# Fitting a minibinder to the strands of a DUF1488 protein

A β-strand surface poses a double chemical problem: its nonpolar side chains need covering, while its exposed backbone groups need hydrogen-bond partners. Here that surface belonged to a DUF1488 family protein from a Hyphomicrobiales bacterium, and the binder was a helical miniprotein of 91 residues.

Target sequence: MPLRRLKDMYLLQDGVRFLMVDDEGSTLICRVSHEALRDQADRLHFVATDDAIFEEYRELIEDIASEAFDAGGPLDHQGRILVTSEAMARATRSA

Starting binder: QKKAKLKSQEKILAKVFEYLSELARVIERLIRRLKKAAKKGDHAAAAQLITEIKKYIYQFITLIRFANDEDDDEEEEEEEEAILKVLKKLA

The two are predicted to dock like this:
Amino acid sequence: MPLRRLKDMYLLQDGVRFLMVDDEGSTLICRVSHEALRDQADRLHFVATDDAIFEEYRELIEDIASEAFDAGGPLDHQGRILVTSEAMARATRSA
Amino acid sequence: QKKAKLKSQEKILAKVFEYLSELARVIERLIRRLKKAAKKGDHAAAAQLITEIKKYIYQFITLIRFANDEDDDEEEEEEEEAILKVLKKLA
């Protein structure tokens, strides 16, 4: 099921961590790594800061987080849903 | 140094604390309803309210974890353990 964005809440820390909400109203912490954001910008031949890349591709990243939530992973070392460089690459090729 | 802080990060943290206040008010109302259900002996309503209270407390803790920096894990772990002990007493 698709997660919903919880307001416009995200923080920068080795990439971006952000909040999503499931269909029961439970808040989830999600993360996209600095590496994943950097690789996406490289793949598309532009240079930007992590927050700029996140904002440009936020909907894609959130869709990937929804898929990871349904699959039960991948998760980071703290159990947060992790959007990886591999997942972004797959989604970009499918587009 | 990243404490040069993005102005947007300060605004987001303020929104997080505002949302924590809203959750605290919801939890307080649910506790009052739980007390009323317990007085009436309405065990089904009480069980449902306990389940709802646990969900809101979990969301409250999740927002605290979201706001915290990973680099300070030792102190945060002790505080989180203390909060979890209190929550276990409520169960």

All structures and binding outcomes below were predicted by computer, and none was measured. Each round changed the binder and compared the result with the baseline, the best design up to that point.

## Round 1

The change p.Gln9Asn shortened a helix 1 residue that packed against target Leu11 and Leu12 and hydrogen-bonded to the backbone of Tyr10 and Leu12. It was predicted to stabilize the complex and entered the baseline. Asn9 kept only the Leu11 packing and the Leu12 hydrogen bond, so the contacts alone did not explain the gain.

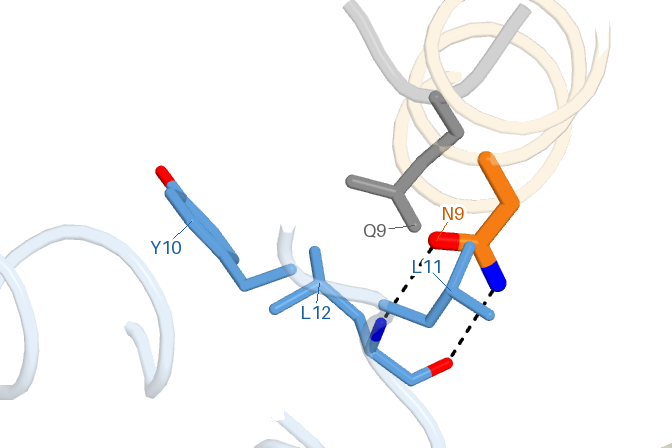
The change p.Gln9Asn beside target Tyr10, Leu11 and Leu12, with the old side chain gray, the new one orange and the target blue. Here and below, any dashes link polar atoms that lie close in one sampled model; the text follows the consensus of the predictions, so the two can differ.

## Round 2

This round combined p.Tyr19Asp, p.Phe66Tyr and p.Asp69Glu. Tyr19 had rested on target Lys7, and the loop residue Asp69 on Gln13. Phe66, in helix 2, lay against target Tyr10, Leu11, Arg17, Phe18, Leu19 and Ile29, and both it and Asp69 made backbone hydrogen bonds to Arg17. The calculation strongly disfavored the variant and found no reliable pose. Burying a hydroxyl in a largely nonpolar patch may have contributed.

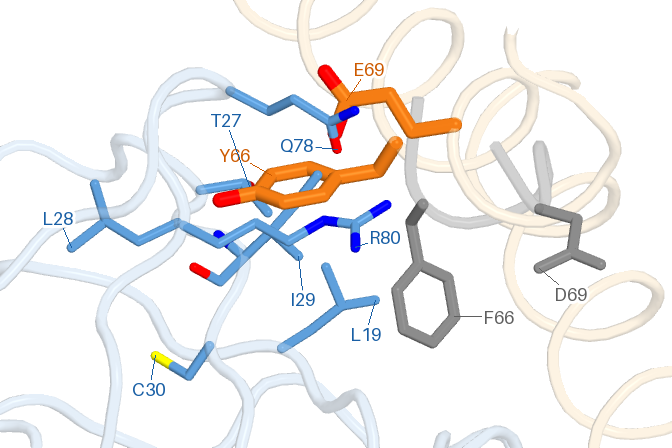
The changes p.Phe66Tyr and p.Asp69Glu, overlaid on the baseline pose near target Leu19, Ile29 and Arg80.

## Round 3

The changes p.Asn9Met and p.Asp69Tyr replaced small polar residues that contacted target Leu11 and Leu12, and Gln13 and Arg17, respectively. The modelled interface deteriorated, and the binder's placement became uncertain. Methionine lacks asparagine's hydrogen-bonding amide and tyrosine demands more room than aspartate, so either could have been responsible.

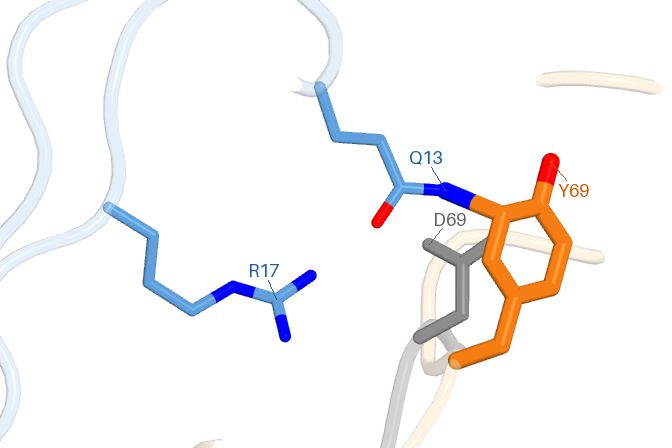
The change p.Asp69Tyr with target Gln13 and Arg17.

## Round 4

Here p.Phe66Tyr was paired with p.Asn68Trp. Phe66 covered the patch around target Leu11 and Leu19, while Asn68 made a backbone hydrogen bond to Arg17. The pair was predicted to destabilize the complex. No dependable pose emerged, perhaps because the end of helix 2 could not accommodate the added bulk.

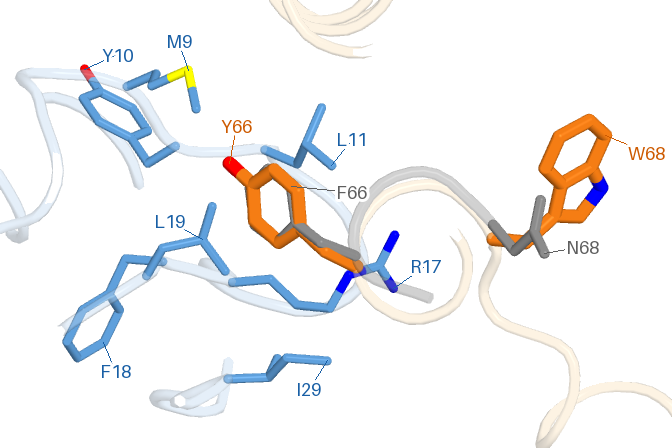
The changes p.Phe66Tyr and p.Asn68Trp near target Leu11, Arg17, Leu19 and Ile29.

## Round 5

The next set was p.Asn9Asp, p.Phe66Met and p.Glu70Leu. Asn9 bonded to the target's Leu12 backbone, Phe66 filled its patch, and Glu70 grazed target Gln13. The modelled interface deteriorated sharply, leaving no trustworthy arrangement. Plausibly, aspartate could not replace the amide as a hydrogen-bond donor, or flexible methionine substituted poorly for a flat ring.

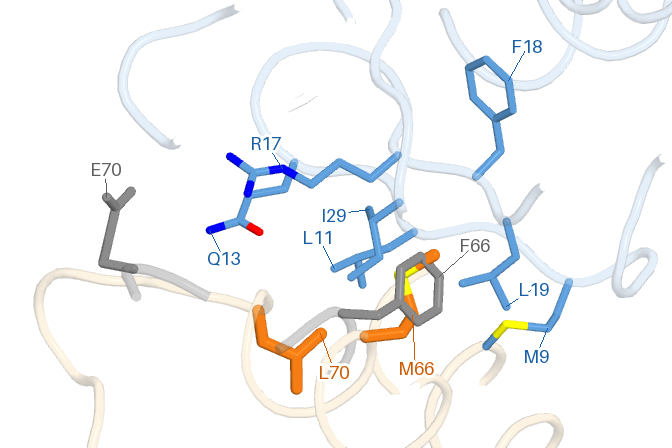
The changes p.Phe66Met and p.Glu70Leu near target Leu11, Gln13 and Leu19.

## Round 6

The changes p.Ile12Met and p.Tyr19Phe, which altered helix 1 contacts with target Met9 and Leu11 and with Lys7, accompanied p.Phe66Tyr over the Leu19 patch. A large destabilization was predicted, with no convincing pose. Tyr66 had now appeared in three disfavored variants, which cast suspicion on its hydroxyl, although it was never tested alone.

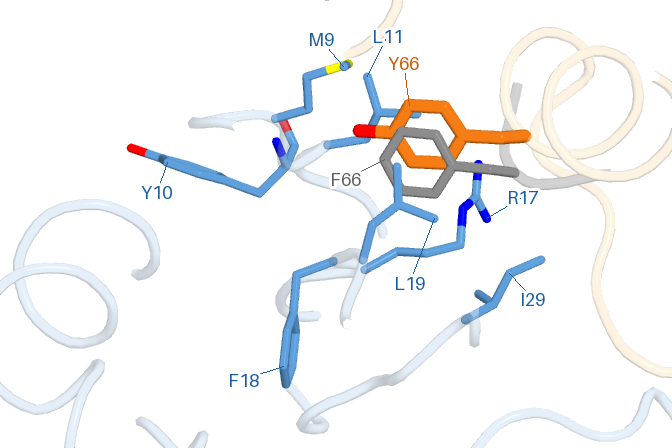
The change p.Phe66Tyr, overlaid on the baseline pose among target Leu11, Phe18, Leu19 and Ile29.

## Round 7

This variant carried p.Gln59Trp, p.Phe66Thr and p.Asp69Ser. Gln59 had hydrogen-bonded to target Thr27, while Phe66 and Asp69 both engaged Arg17 and nearby residues. It was heavily disfavored by the calculation and could not be placed with confidence. Small, polar threonine probably left much of the phenylalanine's patch uncovered.

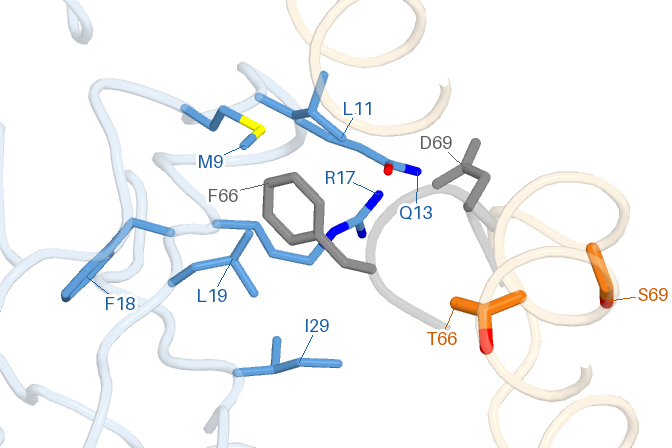
The changes p.Phe66Thr and p.Asp69Ser, overlaid on the baseline pose near target Gln13, Arg17 and Leu19.

## Round 8

A single change, p.Leu63Thr, altered a helix 2 residue that only brushed target Leu19. The modelled interface deteriorated. Thr63 made no lasting contact with the target, suggesting that leucine's nonpolar reach mattered, or that β-branched threonine suited the helix less well.

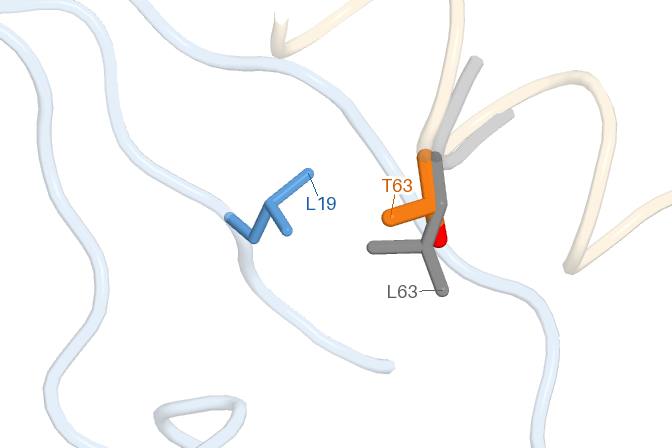
The change p.Leu63Thr opposite target Leu19.

## Round 9

The changes p.Ser8Phe in helix 1 and p.Tyr58Gln in helix 2 replaced residues with no consistent target contact. Together they were predicted to stabilize the complex greatly, and both joined the baseline. Phe8 packed against target Tyr10 and Leu12, while Gln58 lay against Ser26 and hydrogen-bonded to the Thr27 backbone. Binder Gln59 and Leu63 also gained packing on target Leu6 and Leu19, respectively. The pair seemed to extend the interface with both nonpolar cover and a backbone partner.

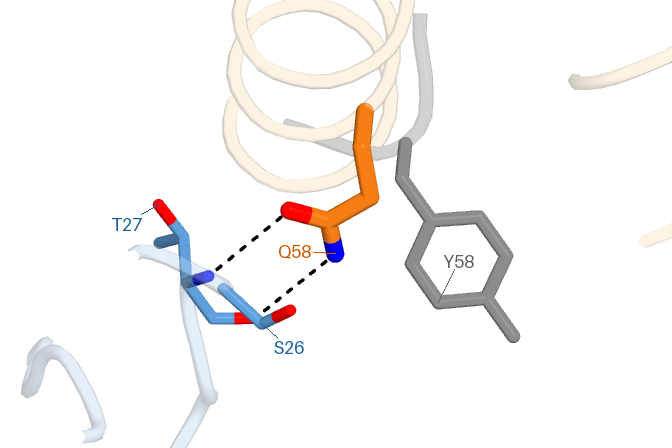
The change p.Tyr58Gln beside target Ser26 and Thr27.

## Round 10

This round introduced p.Ile12Trp, p.Gln58Ser and p.Asp71Thr. Ile12 sat against target Met9 and Leu11, Gln58 engaged Ser26 and Thr27, and Asp71 skimmed Gln78. The calculation disfavored the set by a wide margin and yielded no secure pose. Tryptophan may have crowded the strand, and serine may have been too short to reach its backbone partner.

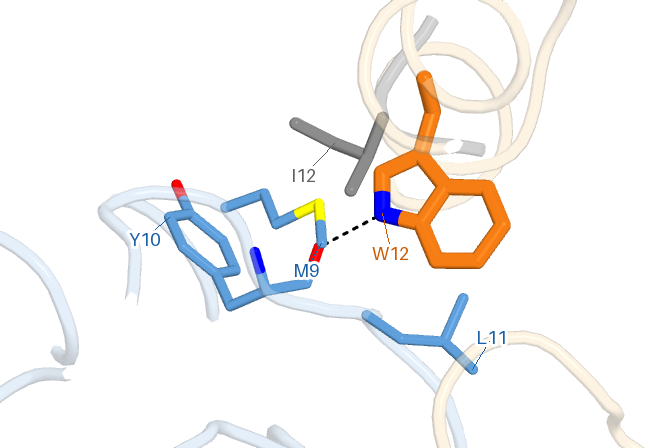
The change p.Ile12Trp against target Met9, Tyr10 and Leu11.

## Round 11

The changes were p.Phe66Leu, p.Asp71Gln and p.Glu76Met. Phe66 occupied its usual patch, Asp71 scarcely reached target Gln78, and Glu76 in helix 3 had no stable contact. The modelled interface deteriorated severely, and the pose became unreliable. Since the other two positions were peripheral, the likeliest inference was that leucine, although nonpolar, could not match the ring's shape.

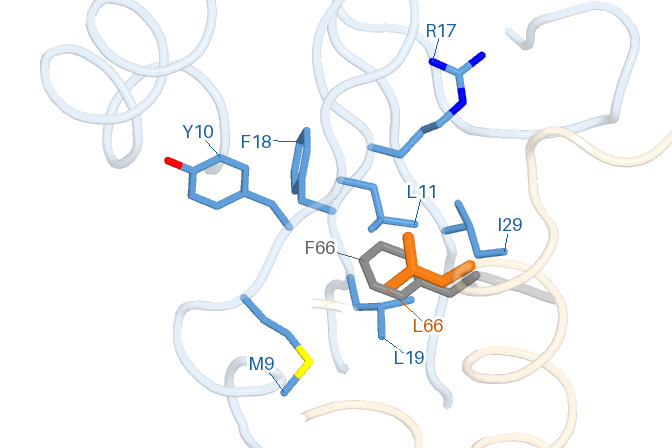
The change p.Phe66Leu among target Leu11, Phe18, Leu19 and Ile29.

## Round 12

This round brought together p.Gln59Arg, p.Thr62Val and p.Asp69Asn. Gln59 contacted target Leu6 and Thr27, Thr62 packed on Thr27 and Ile29, and Asp69 lightly touched Gln13 and Arg17. The calculation favored the trio, which became part of the baseline.

Arg59 kept the Leu6 contact and Thr27 hydrogen bond and added packing on Thr27, despite approaching the like charge of target Arg4. Binder Gln58 gained packing on Thr27 too. Val62 retained threonine's contacts without a hydroxyl to bury, and Asn69 packed on target Arg17 and hydrogen-bonded to Gln78 and Arg80. Any of the three could have supplied the gain.

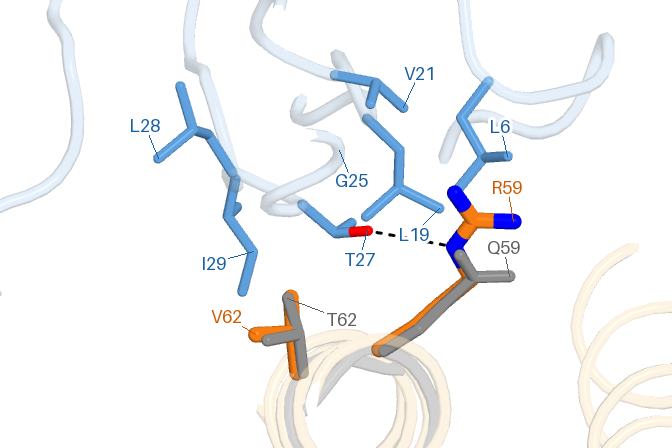
The changes p.Gln59Arg and p.Thr62Val near target Leu6, Thr27 and Ile29.

## Round 13

The change p.Phe8Tyr added a hydroxyl to the ring lying on target Tyr10 and Leu12. Predicted stability was essentially unchanged, and the baseline kept Phe8. Tyr8 preserved the packing and hydrogen-bonded to the Tyr10 backbone, a bond that may only have repaid the cost of displacing water.

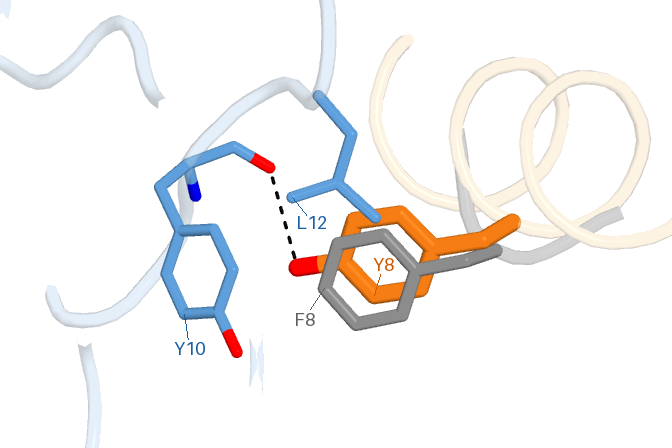
The change p.Phe8Tyr with target Tyr10 and Leu12.

## Round 14

With p.Phe8Leu, an aliphatic side chain replaced the ring against target Tyr10 and Leu12. This was predicted to destabilize the complex. Leu8 still touched both residues and also reached target Asp51, so a broad aromatic face apparently mattered more than an extra neighbor.

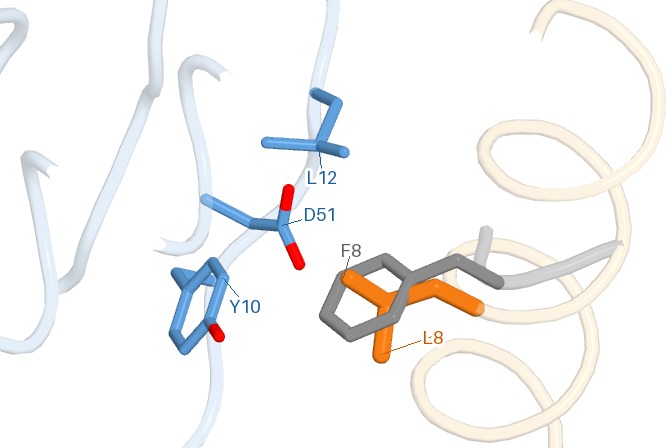
The change p.Phe8Leu with target Tyr10, Leu12 and Asp51.

## Round 15

The variant combined p.Tyr19Trp, p.Val62Thr and p.Arg65Glu. Tyr19 leaned on target Lys7, Val62 covered Thr27 and Ile29, and Arg65 made marginal contact with Ile29 and Arg80. The modelled interface deteriorated. Trp19 spread across target Leu6, Lys7 and Met9, Thr62 kept valine's contacts, and Glu65 made a backbone hydrogen bond to Arg80. However, binder Val16, Gln58 and Arg59 lost packing on target Met9, Ser26 and Thr27, respectively, possibly because the larger ring shifted the helices.

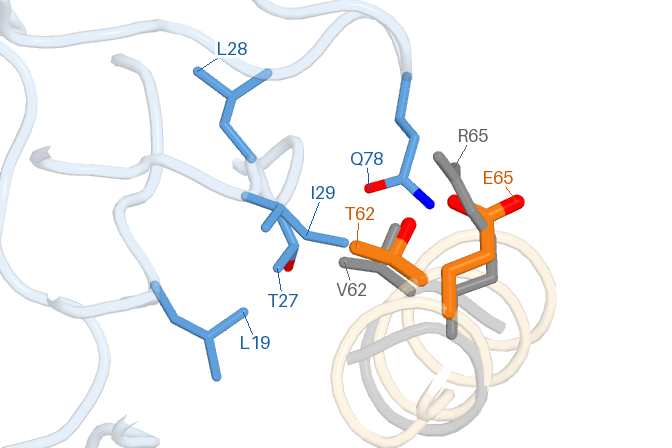
The changes p.Val62Thr and p.Arg65Glu near target Thr27, Ile29 and Gln78.

## Round 16

The changes p.Arg59Lys, p.Asn69Ser and p.Glu70Lys were made together. Arg59 engaged target Leu6 and Thr27, Asn69 engaged Arg17, Gln78 and Arg80, and Glu70 had no persistent partner. They were disfavored by the calculation. Lys59 merely grazed target Gly25 and Thr27, neither Ser69 nor Lys70 held a contact, and Gln58 lost its grip on target Ser26 and Thr27. Binder Ile12 gained packing on target Tyr10, which seemingly could not offset the lost hydrogen bonds.

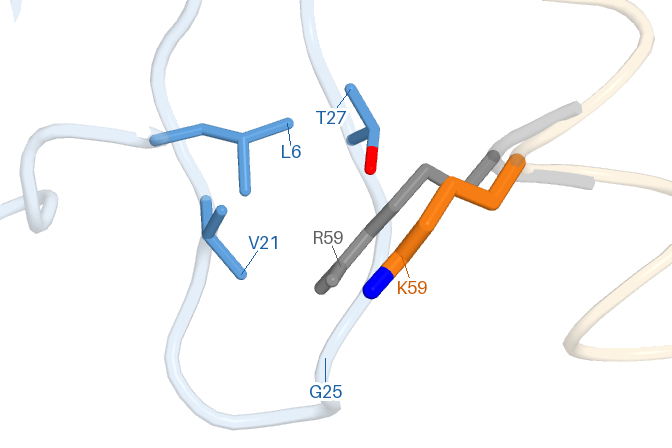
The change p.Arg59Lys near target Leu6, Gly25 and Thr27.

## What the target asks of a binder

The best design was the baseline from round 12, carrying p.Ser8Phe, p.Gln9Asn, p.Tyr58Gln, p.Gln59Arg, p.Thr62Val and p.Asp69Asn. Its interface was modelled with confidence, and the calculation strongly favored it over the starting binder.

Final binder: QKKAKLKFNEKILAKVFEYLSELARVIERLIRRLKKAAKKGDHAAAAQLITEIKKYIQRFIVLIRFANNEDDDEEEEEEEEAILKVLKKLA

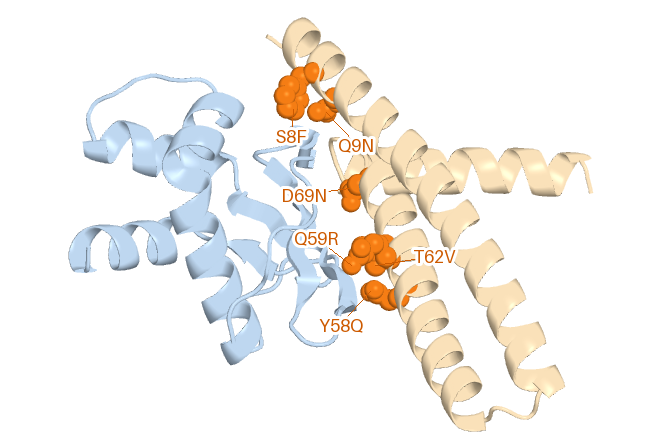
The whole final complex, with the target pale blue, the binder pale orange and side chains that differ from the start as orange spheres.

On helix 1, the predictions favored an aromatic ring at position 8 over target Tyr10 and Leu12, and a short amide at 9 beside the Leu12 backbone. Binder Ile12, Leu13 and Val16 supplied nonpolar cover for target Met9 and Leu11.

On helix 2, the preferred design placed Phe66 on the patch around target Leu11, Leu19 and Ile29, supported by nonpolar Val62 and Leu63. Long polar side chains, Gln58 and Arg59, hydrogen-bonded to target Thr27, and the loop's Asn69 reached target Gln78 and Arg80. These three polar choices and Val62 were favored only in combinations.

The predictions argued against leucine at 8, threonine at 63 and, less certainly, bulk at 12 or serine at 58 and 69. Replacing Phe66 also looked risky: every variant that did so lost its reliable pose, although each carried other changes as well.